# Side-chain substitutions in a minibinder against a plasmid stabilization element

The target is a plasmid stabilization element from Hyphomicrobiales: MAPRVLILPTALDNYRLAVRETARKWSTEQAKAYSRLLRAGFEGIPEAYARVRIKKDERVGNSLFRLYKIEHHYAVYIVVDDSTFVIAAVLHERMDIPAQLRTIERLTDREYAALMGHPRPKS

The starting design is a 94-residue minibinder: HLSRAEAQSILARLERQFAELEAEWKRILAANPNGSPKMLAQLEATLKIIILIRSAAWYAETSIDKGKNDKAARYLSDIEAKLAELRRSIRGLQ

Here is the predicted structure of the unmutated complex.
């Protein structure tokens, strides 16, 4: 059984903005390459989690969010179980990650609950 | 059998239709900050359909990029069915 990596609307908006900014700053071709790199990175989350599943990034505090770095971005993800992962945000590496997480948390909770049919687990 | 170019064209068309419907849902949500419990529940049910379409579009695009034509076709068919569901859900909000 292959693991599932799901994407919340906020995270998809973040991802699409990152790709558009790459196209604007560099080129359409580089944006396509970066899009593929981010998508491959998202698919790598289950294996990365399996390797380091206990260790959490200090910036997420006591939340159940986890961070996975893909080039210049962090995928903010939630572990539902060993085979299901939800990407809640995609944040540029130079952002104030704790502040960004606080800003989007209510919207992320709403989107997660709609997708999963239950509230997002809290620490 | 769907070619890669045909699959990409279909996905682009479906994503345009989805963008219009999602924009309408957002307008309805914004117009009803103090909506009835029934209205708010319908808005949430519609959001679930939106999330599922976004997920299916993601997997369709991934399948197309990997040349998995049968898988792409199944995701495109799923998106189409969910767009019909989304249209009905939005119509029920108006």
């Amino acid at each position: 059984m292959a693991p599932r990596v799901l994407i919340l609307p906020t995270a998809l908006d973040n991802y699409r903005l990152a790709v558009r900014e790459t196209a604007r700053k560099w080129s359409t071709e580089q944006a396509k390459a970066y899009s593929r790199l981010l998508r491959a990175g998202f698919e790598g989350i289950p294996e990365a989690y399996a390797r380091v599943r206990i260790k959490k990034d200090e910036r997420v505090g006591n939340s159940l969010f986890r961070l996975y770095k893909i080039e210049h971005h962090y995928a903010v993800y939630i572990v539902v179980d060993d085979s299901t992962f939800v990407i809640a945000a995609v944040l540029h590496e130079r952002m104030d990650i704790p502040a960004q997480l606080r800003t989007i948390e209510r919207l992320t909770d709403r989107e997660y609950a709609a997708l999963m049919g239950h509230p997002r687990p809290k620490s | 059998h769907l070619s890669r170019a045909e699959a990409q064209s279909i996905l682009a068309r479906l994503e345009r239709q989805f963008a219009e419907l999602e924009a309408e849902w957002k307008r309805i949500l914004a117009a009803n900050p103090n909506g009835s419990p029934k209205m708010l529940a319908q808005l949430e049910a519609t959001l679930k359909i939106i999330i599922l379409i976004r997920s299916a579009a993601w997997y369709a695009e991934t399948s197309i990029d990997k040349g998995k034509n049968d898988k792409a076709a199944r995701y495109l068919s799923d998106i189409e069915a969910k767009l019909a569901e989304l249209r009905r859900s939005i119509r029920g909000l108006q």

The site on the target combines a strand, Val5 to Ile7, with helical surfaces around Pro9 to Arg16, Arg36 to Glu43 and Arg110 to Leu115. The binder engages it mainly through helix 2. Every structure and effect described here comes from prediction, and none has been confirmed by experiment.

## E61K

Binder Glu61, on helix 2, lies against target Arg39 and forms a salt bridge with it. With lysine here, the design ranks worse than the start. The variant cannot be placed reliably, plausibly because an attractive pair has become two positive charges.

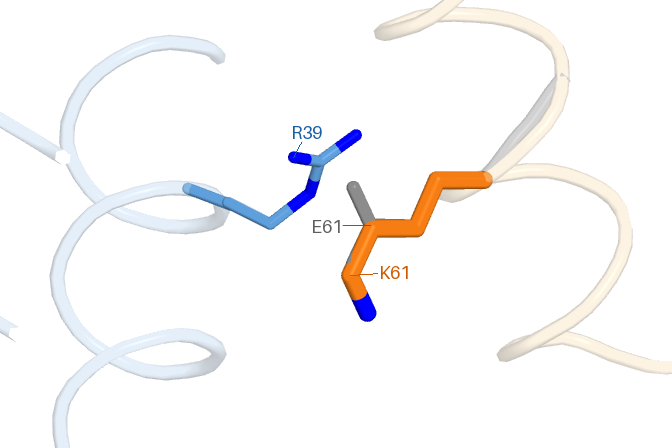
E61K laid onto the earlier pose near target Arg39, with the old side chain gray, the new one orange and the target blue. Throughout, dashed lines are the polar contacts of just the one model drawn; the description keeps to bonds found in a majority of the models.

## I51A

Binder Ile51, on helix 2, sits among target Pro9, Glu111 and Leu115. Trimming it to alanine is disfavored by the calculation. No dependable arrangement emerges, and a methyl group is probably too small to fill this space.

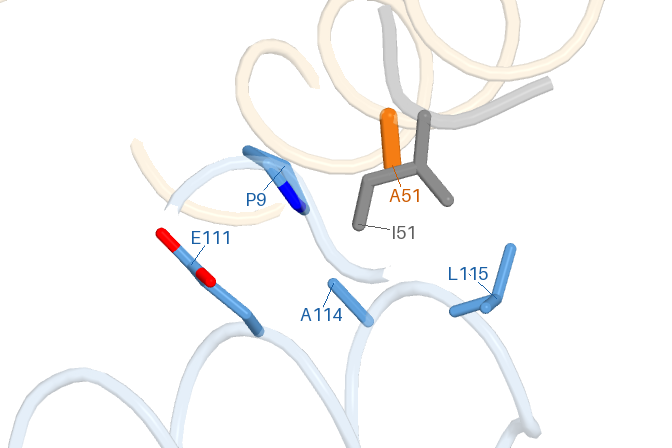
I51A with target Pro9, Glu111, Ala114 and Leu115.

## Y59V

Valine replaces binder Tyr59, a helix 2 residue that hydrogen-bonds to the backbone of target Val5. The result is inferior by the score. Its binding mode is uncertain, but valine lacks both the reach and the hydroxyl that likely tie tyrosine to the strand.

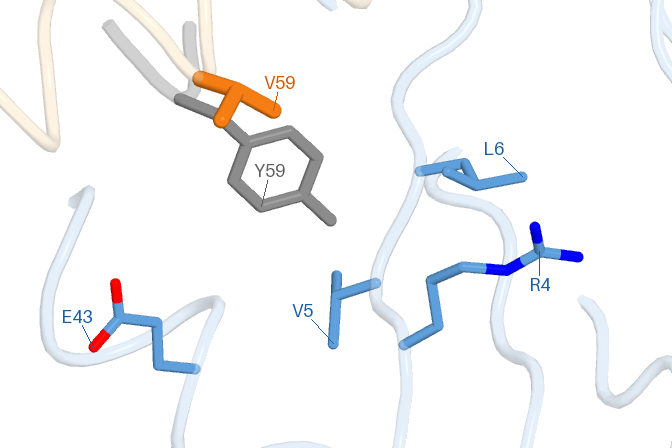
Y59V with target Arg4, Val5, Leu6 and Glu43.

## E61N

Binder Glu61, the partner of target Arg39, now becomes the shorter, neutral asparagine. This design ranks worse, and its position on the target is unresolved. Taken with the lysine result, this suggests that avoiding repulsion is not enough and that the salt bridge itself matters.

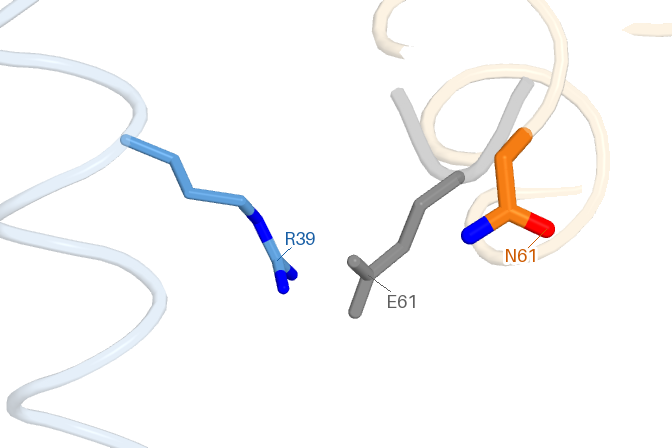
E61N beside target Arg39.

## S55M

Binder Ser55, on helix 2, only grazes target Leu6. The calculation disfavors methionine in its place, so the start remains the best design so far. There is no trustworthy geometry to inspect, though a long side chain may be hard to fit so near the strand.

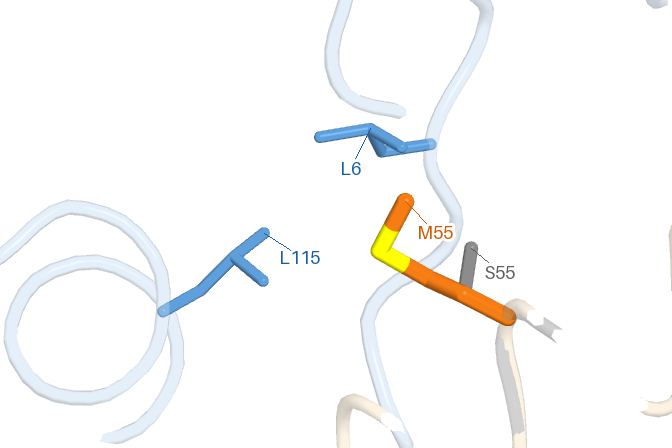
S55M laid onto the earlier pose, with target Leu6 and Leu115.

## W58F

Binder Trp58 projects from helix 2 into a pocket of target Ile7, Tyr15, Arg39 and Phe42. With phenylalanine the design ranks far better and becomes the best so far.

The smaller ring keeps those neighbors and adds target Leu12. Elsewhere, binder Glu44, Leu52 and Tyr59 settle against target Ala114, Leu115 and Val5, respectively. Gains spread so widely suggest that phenylalanine lets the whole helix seat more closely.

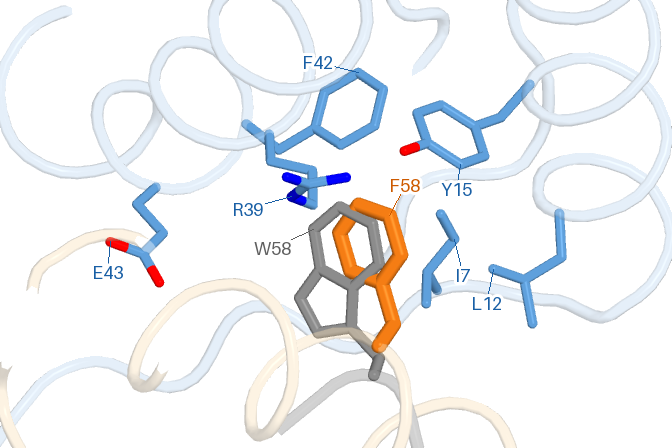
W58F among target Ile7, Leu12, Tyr15, Arg39 and Phe42.

## I51L

In the W58F design, binder Ile51, which contacts target Pro9, Glu111 and Leu115, is exchanged for its isomer leucine. The design is far inferior by the score and has no well-defined placement. Since size and hydrophobicity hardly change, the position of the branch probably matters.

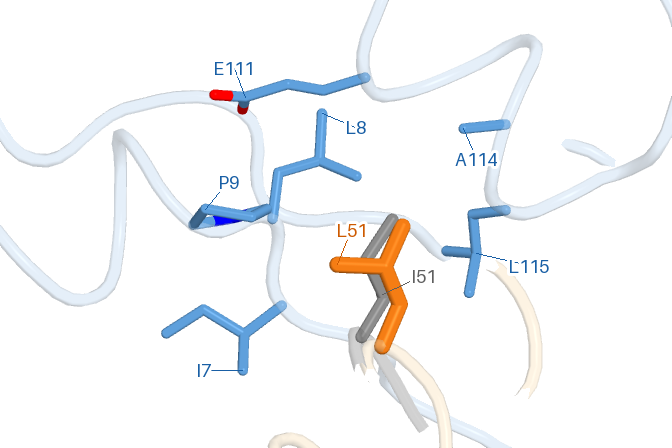
I51L with target Ile7, Pro9, Glu111 and Leu115.

## D65T

Binder Asp65, on helix 2, forms a salt bridge with target Arg39. Threonine is favored by the calculation and is carried forward with W58F.

Thr65 rests against target Arg36. Target Arg39 gains a hydrogen bond to the backbone of binder Phe58, and binder Lys71 pairs with target Glu43, while binder Leu47 loses touch with target Arg110. Removing the aspartate may free Arg39 to lie more favorably along the helix.

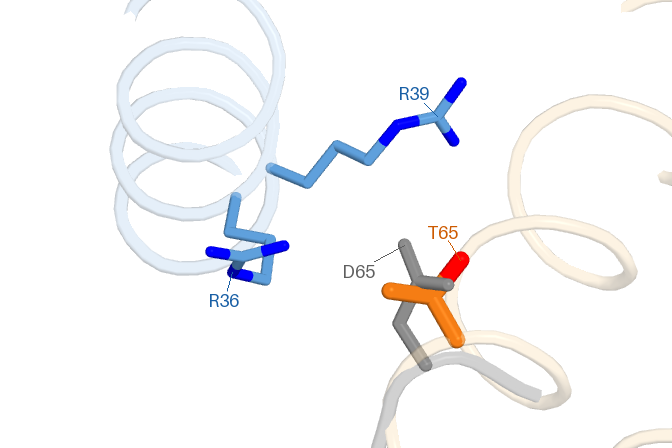
D65T with target Arg36 and Arg39.

## F58V

Valine replaces binder Phe58, whose ring lies among target Ile7, Leu12, Tyr15, Arg39 and Phe42. This ranks far worse than the best design so far. The binder shifts, leaving Val58 against target Arg106, Leu107 and Arg110. The original pocket seems to suit a single aromatic ring, with tryptophan too bulky and valine too small to anchor the helix.

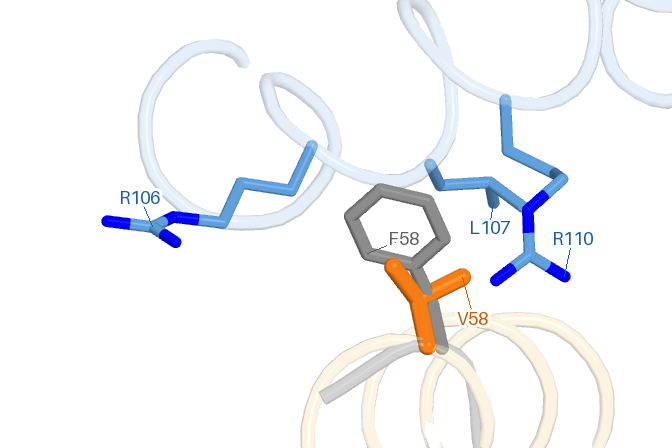
F58V with the old binder laid onto the new pose, near target Arg106, Leu107 and Arg110.

## R54D

Binder Arg54, on helix 2, leans on target Pro9 and Leu12, close to the like charge of target Arg16. Aspartate is strongly disfavored by the calculation, and the complex is poorly defined. Any attraction to Arg16 is presumably outweighed by losing the long side chain and placing an acid near target Asp13.

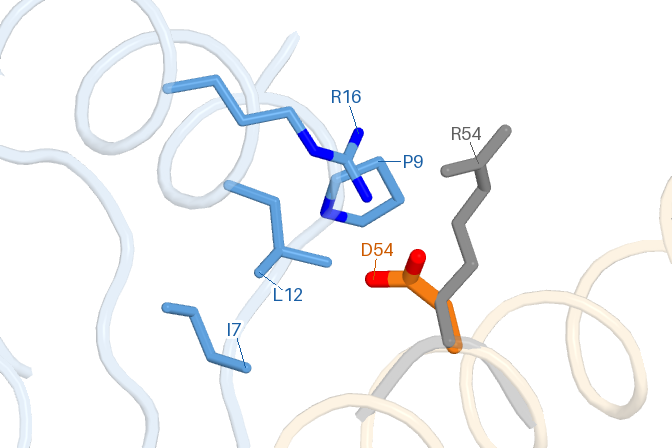
R54D laid onto the earlier pose, with target Ile7, Pro9, Leu12 and Arg16.

## K48I

Binder Lys48, on helix 2, makes only glancing contact with target Ala114 and Leu115. With isoleucine the design ranks far worse and cannot be positioned with confidence. Such light contacts do not explain so large an effect.

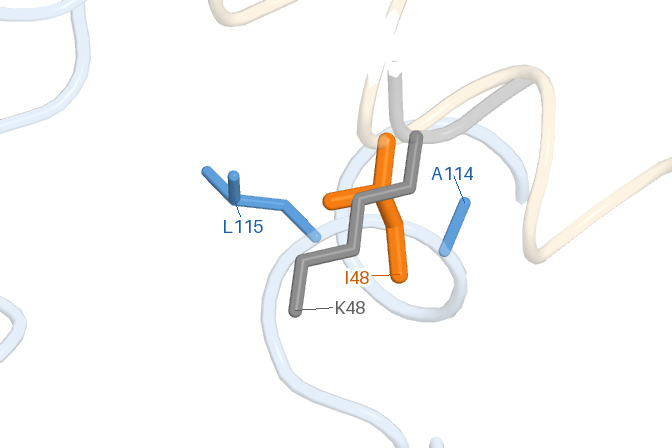
K48I with target Ala114 and Leu115.

## E44Q

Glutamine removes the charge of binder Glu44, which meets target Ala114 from helix 2. The design is inferior by the score. The Ala114 contact survives, so packing offers no explanation. A longer-range attraction may be lost, since Glu44 pairs with target Arg110 in the starting design.

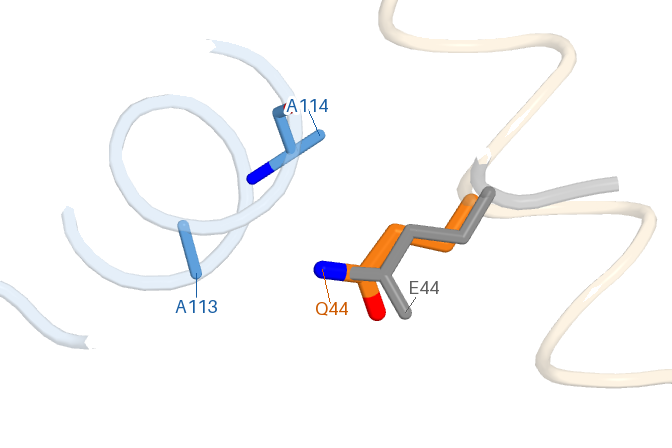
E44Q with target Ala113 and Ala114.

## L52E

Binder Leu52, on helix 2, makes a hydrophobic contact with target Leu115. Glutamate here ranks far worse. It scarcely reaches Leu115, although binder Lys48 gains contact with target Ala114. A carboxylate is likely a poor match for this nonpolar surface.

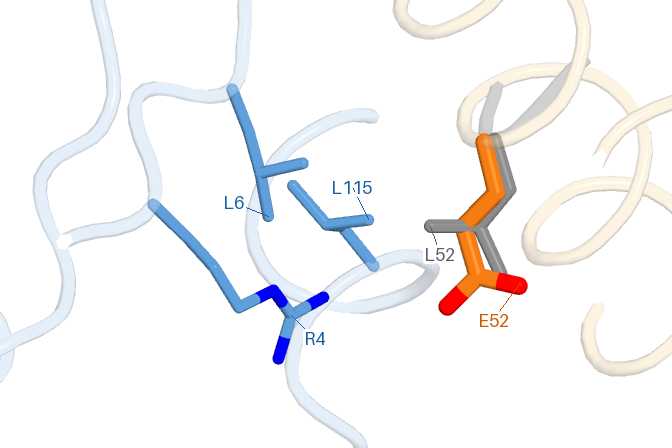
L52E with target Arg4, Leu6 and Leu115.

## L52M

The same binder leucine, next to target Leu115, becomes methionine. The calculation disfavors this too, though less severely. Met52 only brushes Leu115, binder Lys48 again meets target Ala114, and the bridge from binder Lys71 to target Glu43 disappears. Staying nonpolar seems to limit the damage without reproducing leucine's fit.

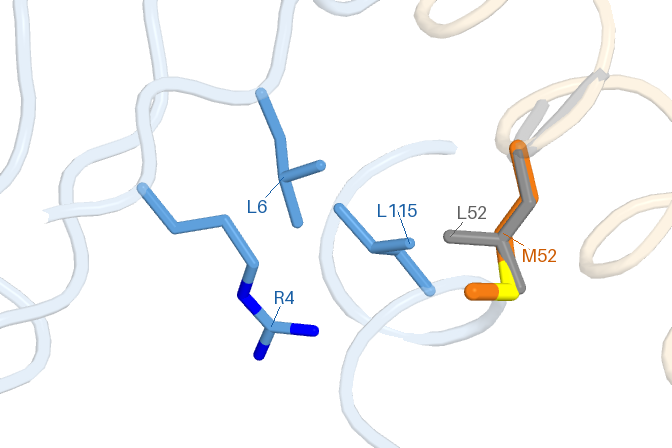
L52M with target Arg4, Leu6 and Leu115.

## T62Y

Binder Thr62, on helix 2, touches target Arg39 and hydrogen-bonds to it. Tyrosine is far inferior by the score.

The ring lies against target Arg39 and Glu43, but Arg39 loses its hydrogen bonds to this position and to the binder's Phe58 backbone. Glu43 parts from binder Tyr59 and Lys71, while binder Lys48 gains target Ala114. The added bulk probably disrupts a closely fitted polar network.

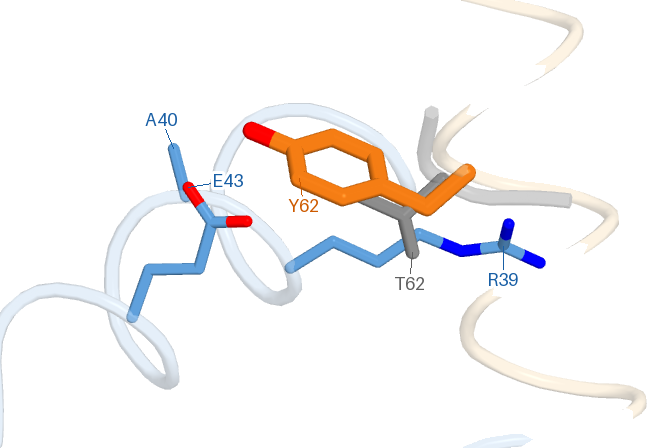
T62Y with target Arg39, Ala40 and Glu43.

## L29D

Binder Leu29, on helix 1, has no persistent contact with the target. Aspartate ranks better and joins W58F and D65T in the best design so far.

Asp29 forms a salt bridge with target Arg110, binder Trp25 and Leu47 close around the same arginine, and binder Lys48 meets target Ala114. In exchange, binder Arg54 loses target Leu12, and binder Tyr59 and Lys71 lose target Glu43. Securing Arg110 by both charge and packing appears to be worth that trade.

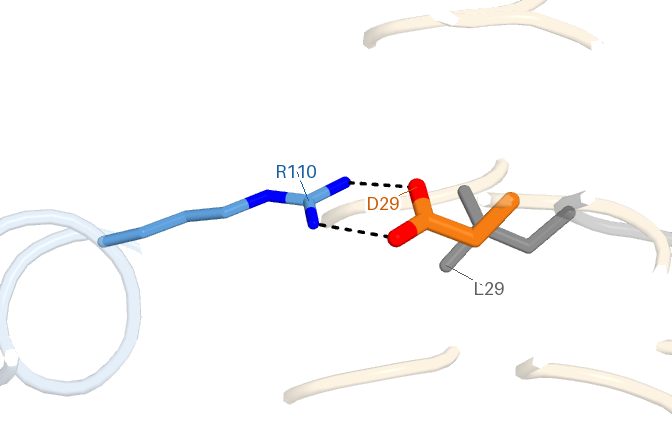
L29D beside target Arg110.

## S55N

In the best design so far, binder Ser55 hydrogen-bonds to the backbone of target Ile7. Asparagine is favored by the calculation and is kept.

Asn55 preserves the bond and also nestles against Ile7. Binder Arg54 trades target Pro9 for Leu12, and binder Tyr59 loses its packing against target Val5. A compact amide can add contact while still bonding to the strand, which may be what separates it from methionine.

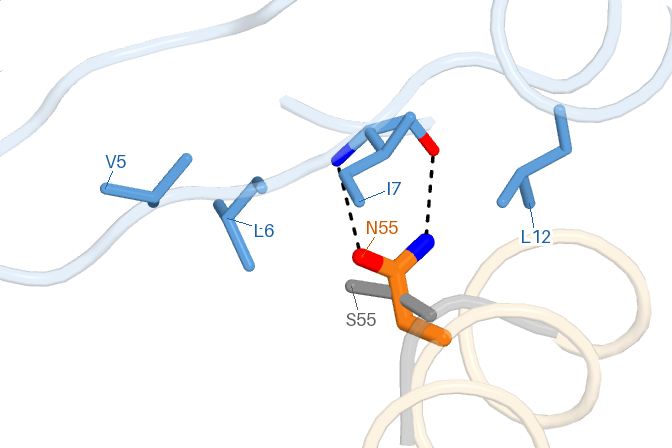
S55N with target Val5, Leu6, Ile7 and Leu12.

## I51H

Histidine replaces binder Ile51 amid target Pro9, Glu111 and Leu115. The design ranks far worse. His51 keeps the same neighbors and binder Asn55 gains target Leu6, but binder Arg54 loses its salt bridge to target Asp13. A flat, polar ring probably fits badly in a space that, judging also from alanine and leucine, prefers isoleucine's shape.

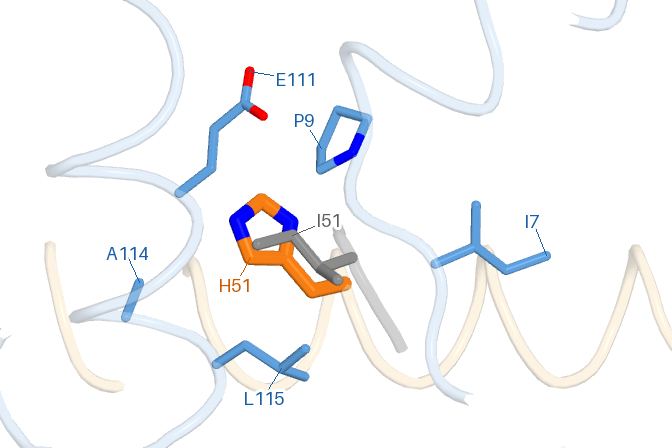
I51H with target Ile7, Pro9, Glu111 and Leu115.

## W58F, D65T, L29D and S55N together

The best design overall carries these four substitutions, ranks far better than the start and has a confidently predicted interface.

Its sequence is: HLSRAEAQSILARLERQFAELEAEWKRIDAANPNGSPKMLAQLEATLKIIILIRNAAFYAETSITKGKNDKAARYLSDIEAKLAELRRSIRGLQ

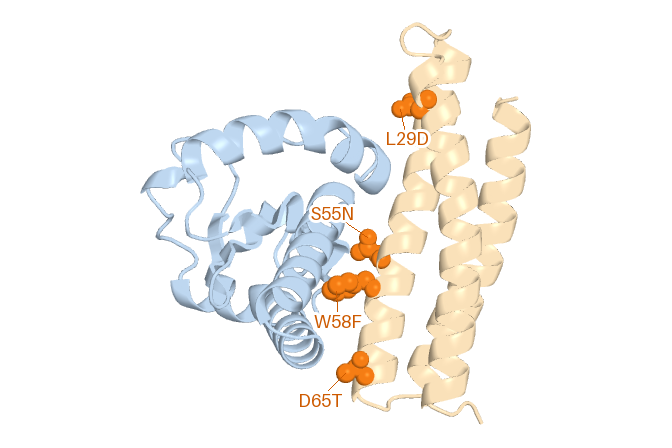
The whole final complex, with the target pale blue, the binder pale orange and the substituted side chains as orange spheres.

## What this target wants from a binder

The predictions favor a helix with precisely shaped nonpolar side chains. On the binder, that means phenylalanine at 58 for the target pocket around Ile7, Tyr15 and Phe42, isoleucine at 51 between target Pro9 and Leu115, and leucine at 52.

Around this core they favor matched polar partners. Binder Asn55 and Tyr59 hydrogen-bond to the backbone of the target strand, binder Glu61 and Thr62 hold target Arg39, and binder Arg54 and Asp29 pair with target Asp13 and Arg110, respectively. Threonine is preferred to aspartate at binder position 65, so not every salt bridge is worth keeping. Binder Glu44 and Lys48 are best retained, for less clear reasons.

The calculation argues against shrinking or reshaping the binder's Ile51 and Phe58, putting a charge at 52, reversing the charge at 54 or 61, neutralizing 61, losing the tyrosine at 59, and placing long or bulky side chains at 55 and 62.